# Side-chain substitutions in a minibinder against a tyrosine phosphatase domain

The site on this target, a tyrosine specific protein phosphatases domain-containing protein from Clupeocephala, posed a mixed chemical problem: a largely nonpolar helical surface lay beside loops rich in acidic residues. A binder had to cover the first while accommodating the charges of the second. All structures and outcomes described here were computed by structure prediction, and none was tested experimentally.

Target sequence: MLQLCKVTNALFISNARSACSDELIQQEAVTLCINVSKQQPFPSTGVTRLQVPVYDDPNEDLHSHFDRCADAIQQEADRGGRSVVYCKNGRSRSASICVAYLMKHRDLSLTAALQDEFTVEMDQWGVVDTFSLIVN

Starting minibinder, 84 residues: MSELERLLERAQELFREADAEEAAVRAASASGSSPAARRERRRIRRLMRFLSLVIDVARYFQKIERERARAQTPLGKLLKRLFQ

Backbone model:
């Protein structure tokens, strides 16, 4: 199923297939696409493009991109636009970018932001107990 | 040590332990990878991926909190007034 998942009124997270649907991009009035991948395409519409060229690998440096992405999301929201952050599957790396935004510009605590964006992944990856050890 | 610093240290320690465990599983099945060993290594790598993301966002939260704390010092408040 193709869909853009809402994080805030002005921010979505999705997989690349959904983010490359010109119909969905137009329906949701998306104006900025943040592509967290090396190989996934951008939609063909005339949206603003921001590429974060990283693999889905524990050793990739995603941290160095957080400020640029979090600020781009907020600036787009401030001018009345809406953003989508995506990677191939719409999970780990794009979720991290959304967490960075929520912590920087929406004042969520680390724990709250992680739970908000990683709850499904934590269950699927079997790391709920590990997360509890980290935060407790 | 702050609560955030403790969280970061725990995540980093768990990452190092997972890395060592993955290597041990590989070594124990060195002459031929079994399906069970491949499943266990995949589980450990998923755990490592999760831990690396937590470490990344925790370091970022430290950066944000330090910037906010600096803004609340007498110097930080003075600079804020000068830019108004």
């Amino acid at each position: 199923m193709l869909q853009l998942c809402k994080v805030t009124n002005a921010l979505f997270i999705s997989n690349a297939r959904s983010a490359c649907s010109d119909e969905l991009i137009q329906q949701e009035a998306v104006t900025l696409c943040i592509n967290v991948s090396k190989q996934q395409p951008f939609p063909s519409t005339g949206v603003t493009r921001l590429q974060v060229p990283v693999y889905d690998d524990p050793n990739e440096d995603l941290h160095s991109h957080f400020d640029r992405c979090a600020d781009a999301i907020q600036q787009e929201a401030d001018r009345g636009g809406r953003s989508v952050v995506y990677c191939k599957n719409g999970r780990s790396r794009s979720a991290s970018i959304c967490v960075a935004y929520l912590m920087k510009h929406r004042d969520l605590s680390l724990t709250a932001a992680l739970q908000d964006e990683f709850t499904v992944e934590m269950d699927q990856w079997g790391v709920v107990d590990t997360f509890s050890l980290i935060v407790n | 040590m702050s609560e955030l610093e403790r969280l970061l240290e725990r995540a980093q320690e768990l990452f190092r332990e997972a890395d060592a465990e993955e290597a041990a599983v590989r070594a124990a099945s060195a002459s031929g990878s079994s399906p069970a060993a491949r499943r266990e290594r995949r589980r450990i790598r998923r755990l490592m991926r999760f831990l690396s993301l937590v470490i990344d966002v925790a370091r970022y939260f430290q950066k944000i909190e330090r910037e906010r704390a600096r803004a609340q010092t007498p110097l930080g408040k003075l600079l804020k007034r000068l830019f108004q």

The binder's second helix supplied most of the interface, while its first helix lay mainly against target I134 and its neighbors. Each mutant carried one substitution and was compared with the incumbent, the best design up to that point. The word "position" always refers to the binder.

## The middle of the second helix

The first mutant changed V to L at position 57, where valine had rested against target F66, V99, L110 and L114. The calculation strongly favored it, and it became the incumbent. Leucine kept F66 and V99 and exchanged the other partners for target S96, A100 and M103. Its longer side chain, branching farther from the backbone, probably fitted this nonpolar pocket more closely.

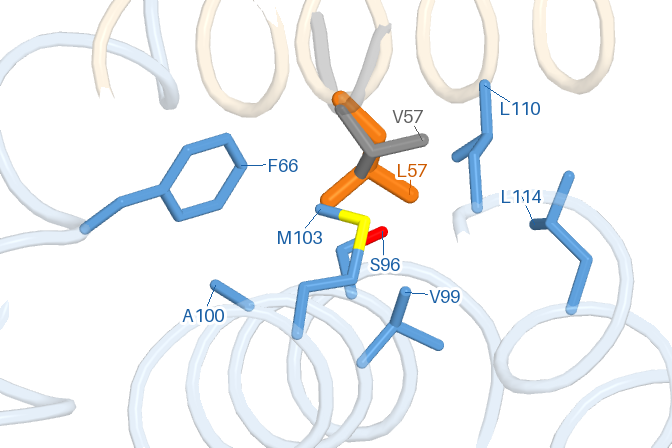
V to L at position 57 among target F66, V99, A100 and M103, with the old side chain gray, the new one orange and target residues blue. These views use one predicted model apiece and draw its polar contacts as dashes; the description keeps to bonds found in a majority of the models.

Substituting L to K at position 53 replaced a side chain that touched target S92 and F118. This mutant scored above the incumbent and took its place. Lysine formed a salt bridge with target D56 and lay along target L62, S92 and R93. The likely advantage was that its methylene groups could still pack while its amine reached the acidic loop.

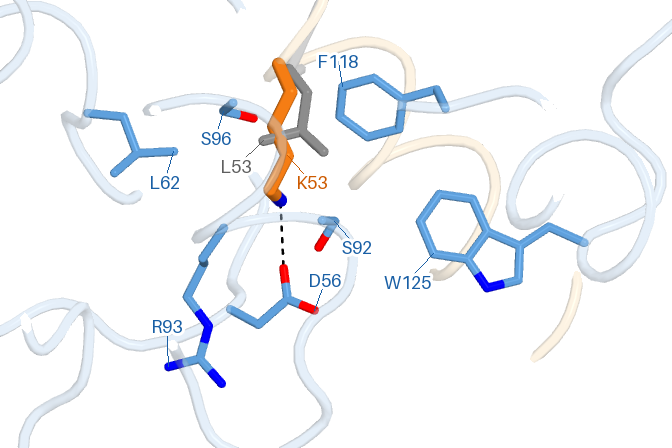
L to K at position 53, with target D56, L62, S92, R93 and F118.

The substitution S to N at position 52 enlarged a residue that sat against target P58. It was disfavored, and serine was retained. Asparagine hydrogen-bonded to the backbone of target P58 and E60, but binder F50 lost contact with target W125, as did binder R10 with target I134. The new bonds may not have repaid the lost packing and the cost of desolvating an amide.

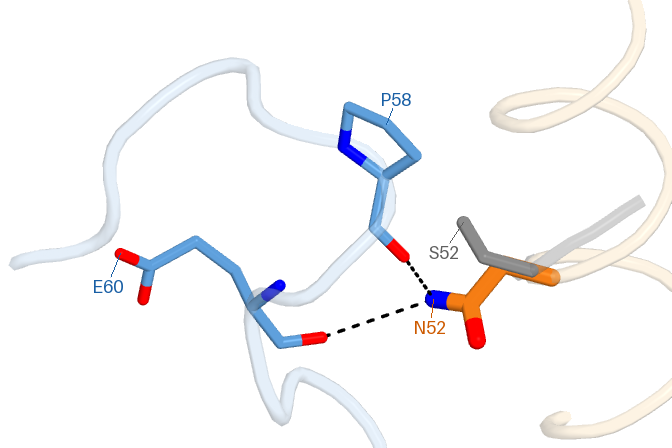
S to N at position 52, beside target P58 and E60.

## The target's helical face and its rim

With Y to V at position 60, the binder gave up a tyrosine that contacted target F66, A100 and K104 and hydrogen-bonded to target D67. The mutant scored far below the incumbent. The model could not place it reliably, so no new contacts could be assigned. Valine presumably lacked both the reach of the ring and a group able to bond to the aspartate.

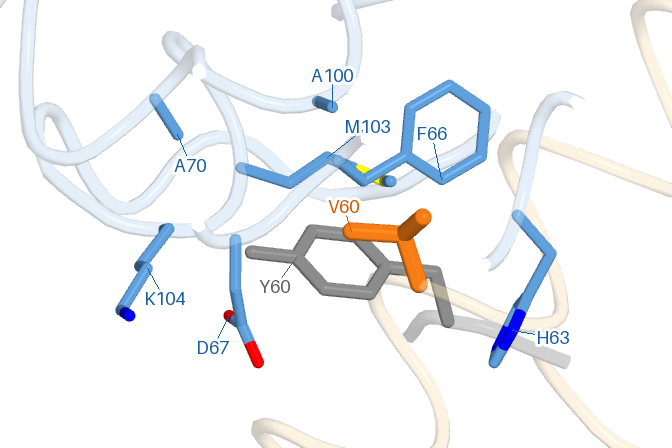
Y to V at position 60, laid onto the earlier design's pose near target F66, D67, A100 and K104.

Another mutant carried L to T at position 57, where leucine met target F66, S96, V99, A100 and M103. It was predicted to destabilize the complex greatly. Threonine retained only F66 and V99, suggesting that it underfilled the pocket while bringing a hydroxyl into nonpolar surroundings.

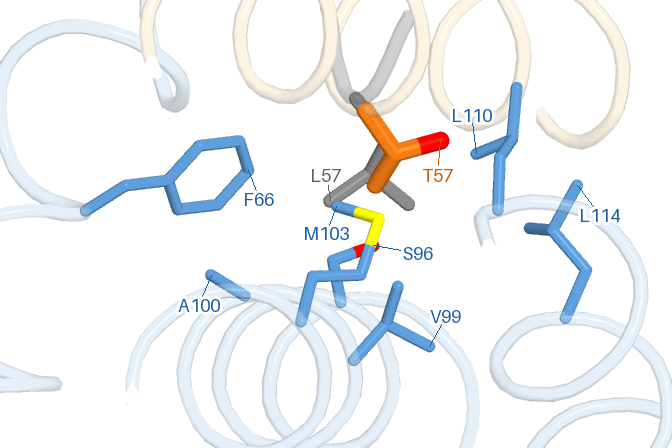
L to T at position 57, with target F66, S96, V99, A100 and M103.

The substitution L to I at position 57 put an isomer into the same pocket. The calculation strongly disfavored it. Isoleucine touched target V99, M103 and L114 but missed F66, and elsewhere binder L7 lost some packing and binder R49 its salt bridge. Valine, threonine and isoleucine all branch at the β-carbon, so leucine's advantage over them plausibly came from shape as well as hydrophobicity.

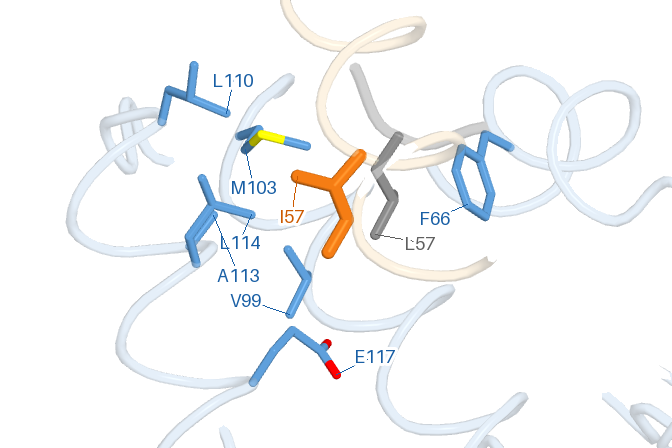
L to I at position 57, with target F66, V99, M103 and L114.

D to Y at position 56 replaced a binder aspartate that lay against target H63 and F66, close to the like charge of target D61. This mutant fell far below the incumbent. Tyrosine kept both packing partners and added a hydrogen bond to the backbone of target P58, so the contacts did not explain the result.

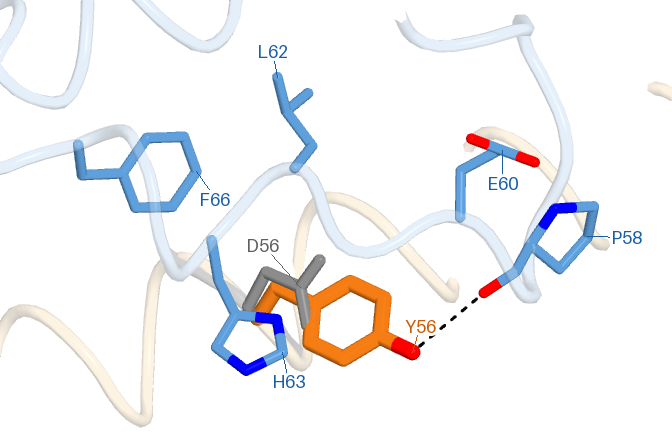
D to Y at position 56, with target P58, H63 and F66.

At the rim, R to L at position 68 exchanged an arginine that paired with target D107 and hydrogen-bonded to the backbone of target M103 and K104. A large destabilization was predicted. No dependable binding geometry emerged, possibly because leucine could make none of the polar interactions that had secured this end of the helix.

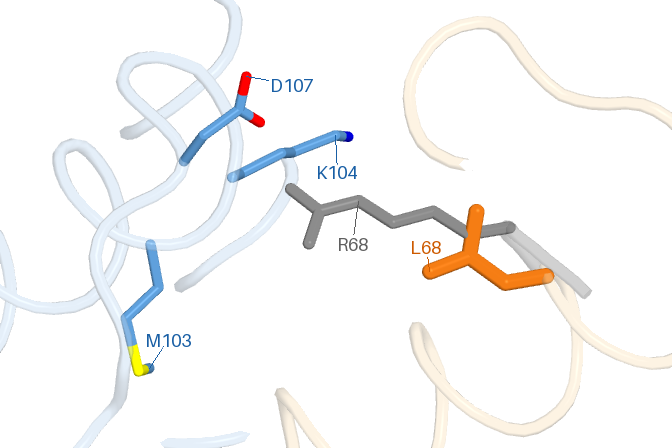
R to L at position 68, superimposed on the earlier design's pose with target M103, K104 and D107.

## The flanks of the second helix

The substitution R to L at position 49 concerned an arginine that ran along target D56, D57 and P58 and formed a salt bridge with the first of these. The mutant scored about level with the incumbent and was not adopted. Leucine touched the same residues, although target D56 lost its salt bridges to both this position and binder K53. Packing against the loop may have mattered more here than charge pairing.

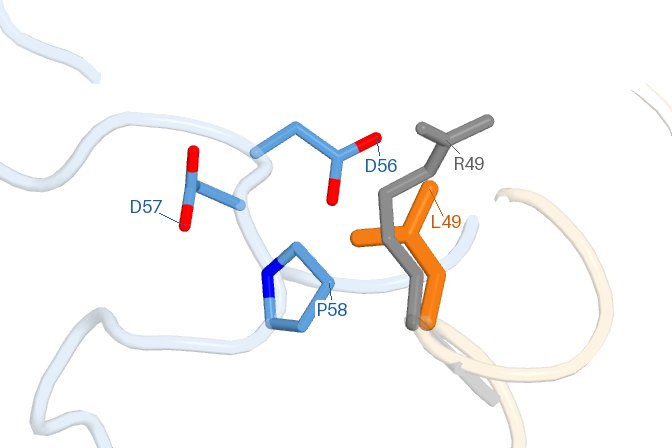
R to L at position 49, against target D56, D57 and P58.

L to Q at position 51 altered a residue that only grazed target T130 and I134. The calculation was essentially indifferent, and leucine stayed. Glutamine remained in marginal contact with T130, consistent with a position that contributed little direct packing.

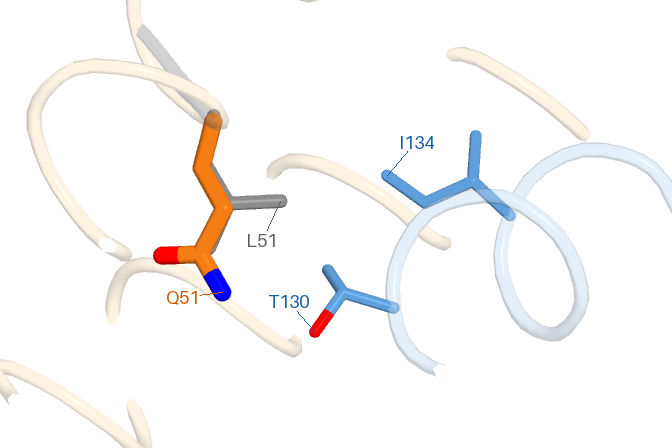
L to Q at position 51, near target T130 and I134.

R to W at position 68 placed an aromatic ring where arginine had engaged target D107 and the backbone of target M103 and K104. It was heavily disfavored, and the binder's placement became uncertain. Together with the leucine mutant, this suggested that bulk could not replace arginine's charge and hydrogen-bonding geometry.

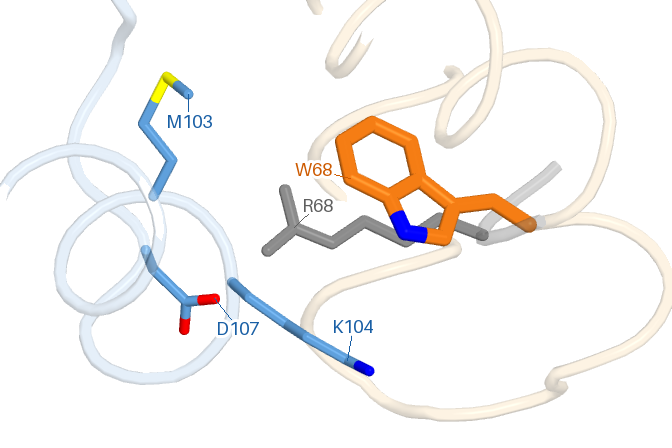
R to W at position 68, overlaid on the earlier design's pose with target M103, K104 and D107.

L to K at position 51 introduced a charge where leucine had lightly brushed target T130 and I134. The result scored far below the incumbent. Lysine found no persistent partner, while binder L7 lost target V135 and binder F15 lost target P58. Since glutamine was tolerated, the charge may have disturbed the arrangement of the binder's helices, although the contacts did not establish this.

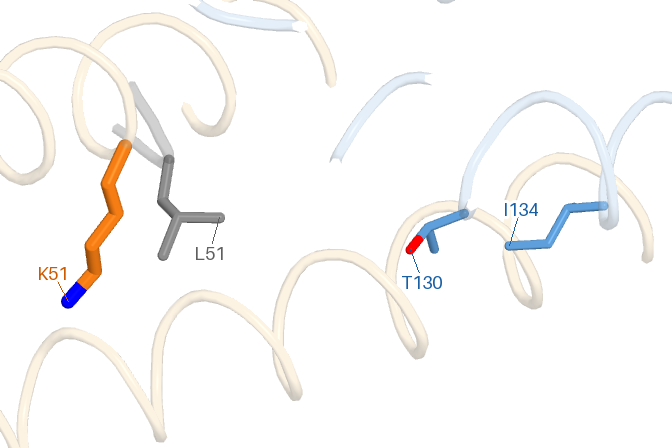
L to K at position 51, near target T130 and I134.

F to A at position 61 removed a ring that lay on target M103, S109 and L110. The substitution was predicted to stabilize the complex, and the mutant became the incumbent. Alanine touched only M103, while binder D56 gained a hydrogen bond to the backbone of target L62. The smaller residue may have let the helix settle better. That bond alone was an unlikely explanation, since it had also appeared with glutamine at position 51 without net benefit.

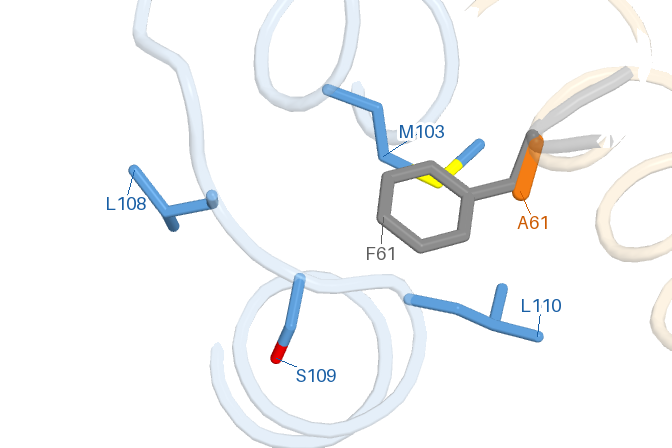
F to A at position 61, with target M103, S109 and L110.

A to I at position 58 added bulk where alanine had scarcely reached target L110. The predicted stability hardly changed, so alanine was kept. Isoleucine packed against L110, but binder L7 lost that same partner and binder A11 lost target I134, suggesting that packing had merely been redistributed.

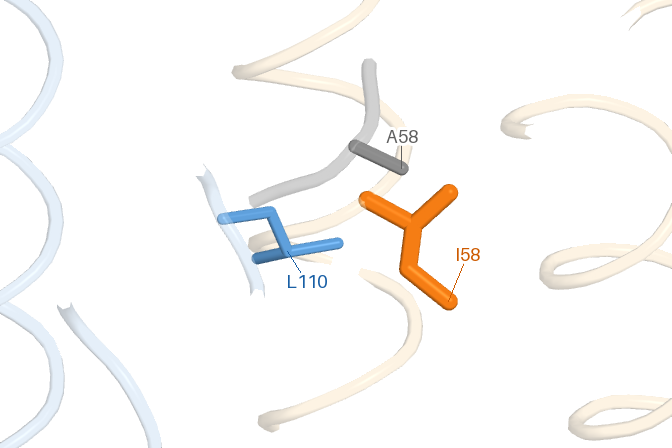
A to I at position 58, beside target L110.

## The acidic loop and the first helix

R to N at position 49 shortened the side chain that now touched target P58 and formed a salt bridge with target D56. The calculation neither favored nor disfavored it, and the incumbent stood. Asparagine kept P58 and hydrogen-bonded to the aspartate. As with leucine, a positive charge appeared dispensable at this position.

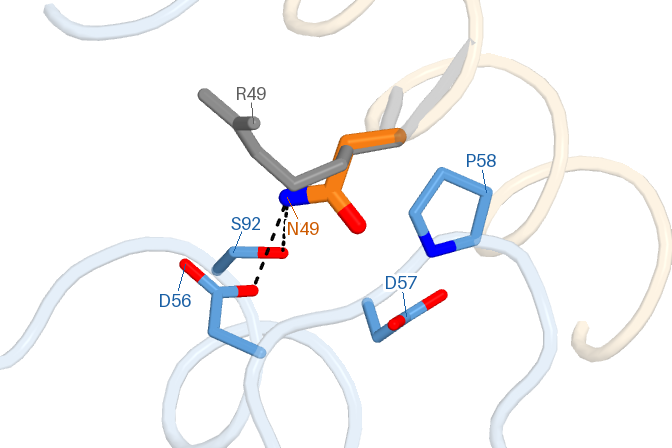
R to N at position 49, with target D56, D57, P58 and S92.

In the first helix, L to F at position 14 enlarged a residue in contact with target I134. The mutant scored about the same as the incumbent and was not carried forward. Phenylalanine also reached target T130 and L133, and binder R10 gained a hydrogen bond to the backbone of target I134. Broader coverage of this patch apparently added little.

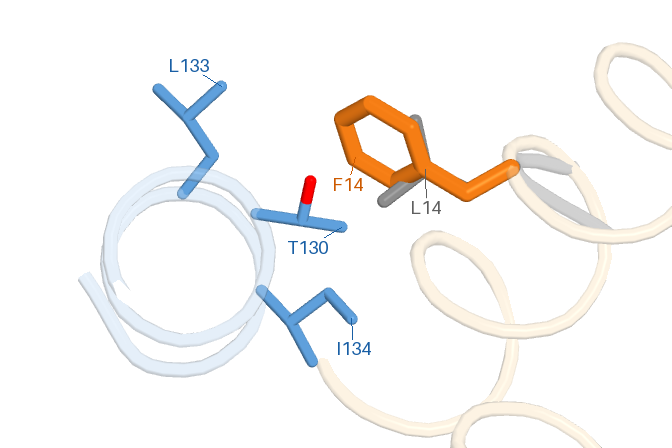
L to F at position 14, with target T130, L133 and I134.

## The interface as a whole

The best design combined V to L at position 57, L to K at position 53 and F to A at position 61. It scored far above the starting design, and its interface was predicted with confidence.

Final sequence: MSELERLLERAQELFREADAEEAAVRAASASGSSPAARRERRRIRRLMRFLSKVIDLARYAQKIERERARAQTPLGKLLKRLFQ

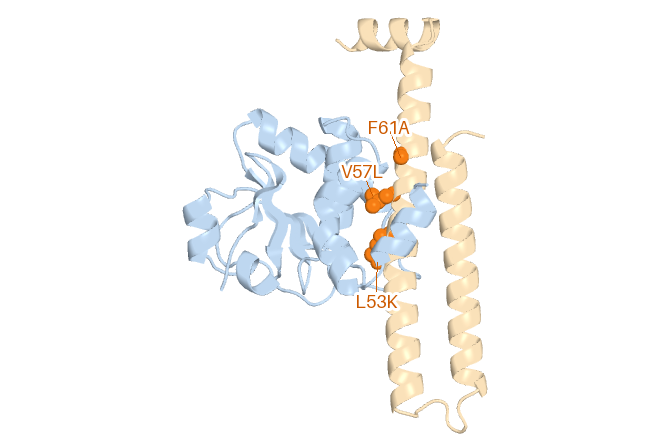
The whole final complex, with the target pale blue, the binder pale orange and the side chains that differ from the start as orange spheres.

The predictions favored a helix anchored by leucine at position 57 in the pocket around target F66 and V99, tyrosine at position 60 reaching target D67, and arginine at position 68 engaging target D107 and the nearby backbone. They also preferred lysine to leucine at position 53, facing the acidic loop, and alanine to phenylalanine at position 61. Positions 14, 49 and 58 tolerated the alternatives tried without gaining from them.

The calculations argued against β-branched residues at position 57, valine at position 60, hydrophobic replacements at position 68, tyrosine at position 56, lysine at position 51 and, less strongly, asparagine at position 52. Additional contacts alone did not ensure a better prediction, and the shape and chemistry of the anchoring side chains appeared to matter more.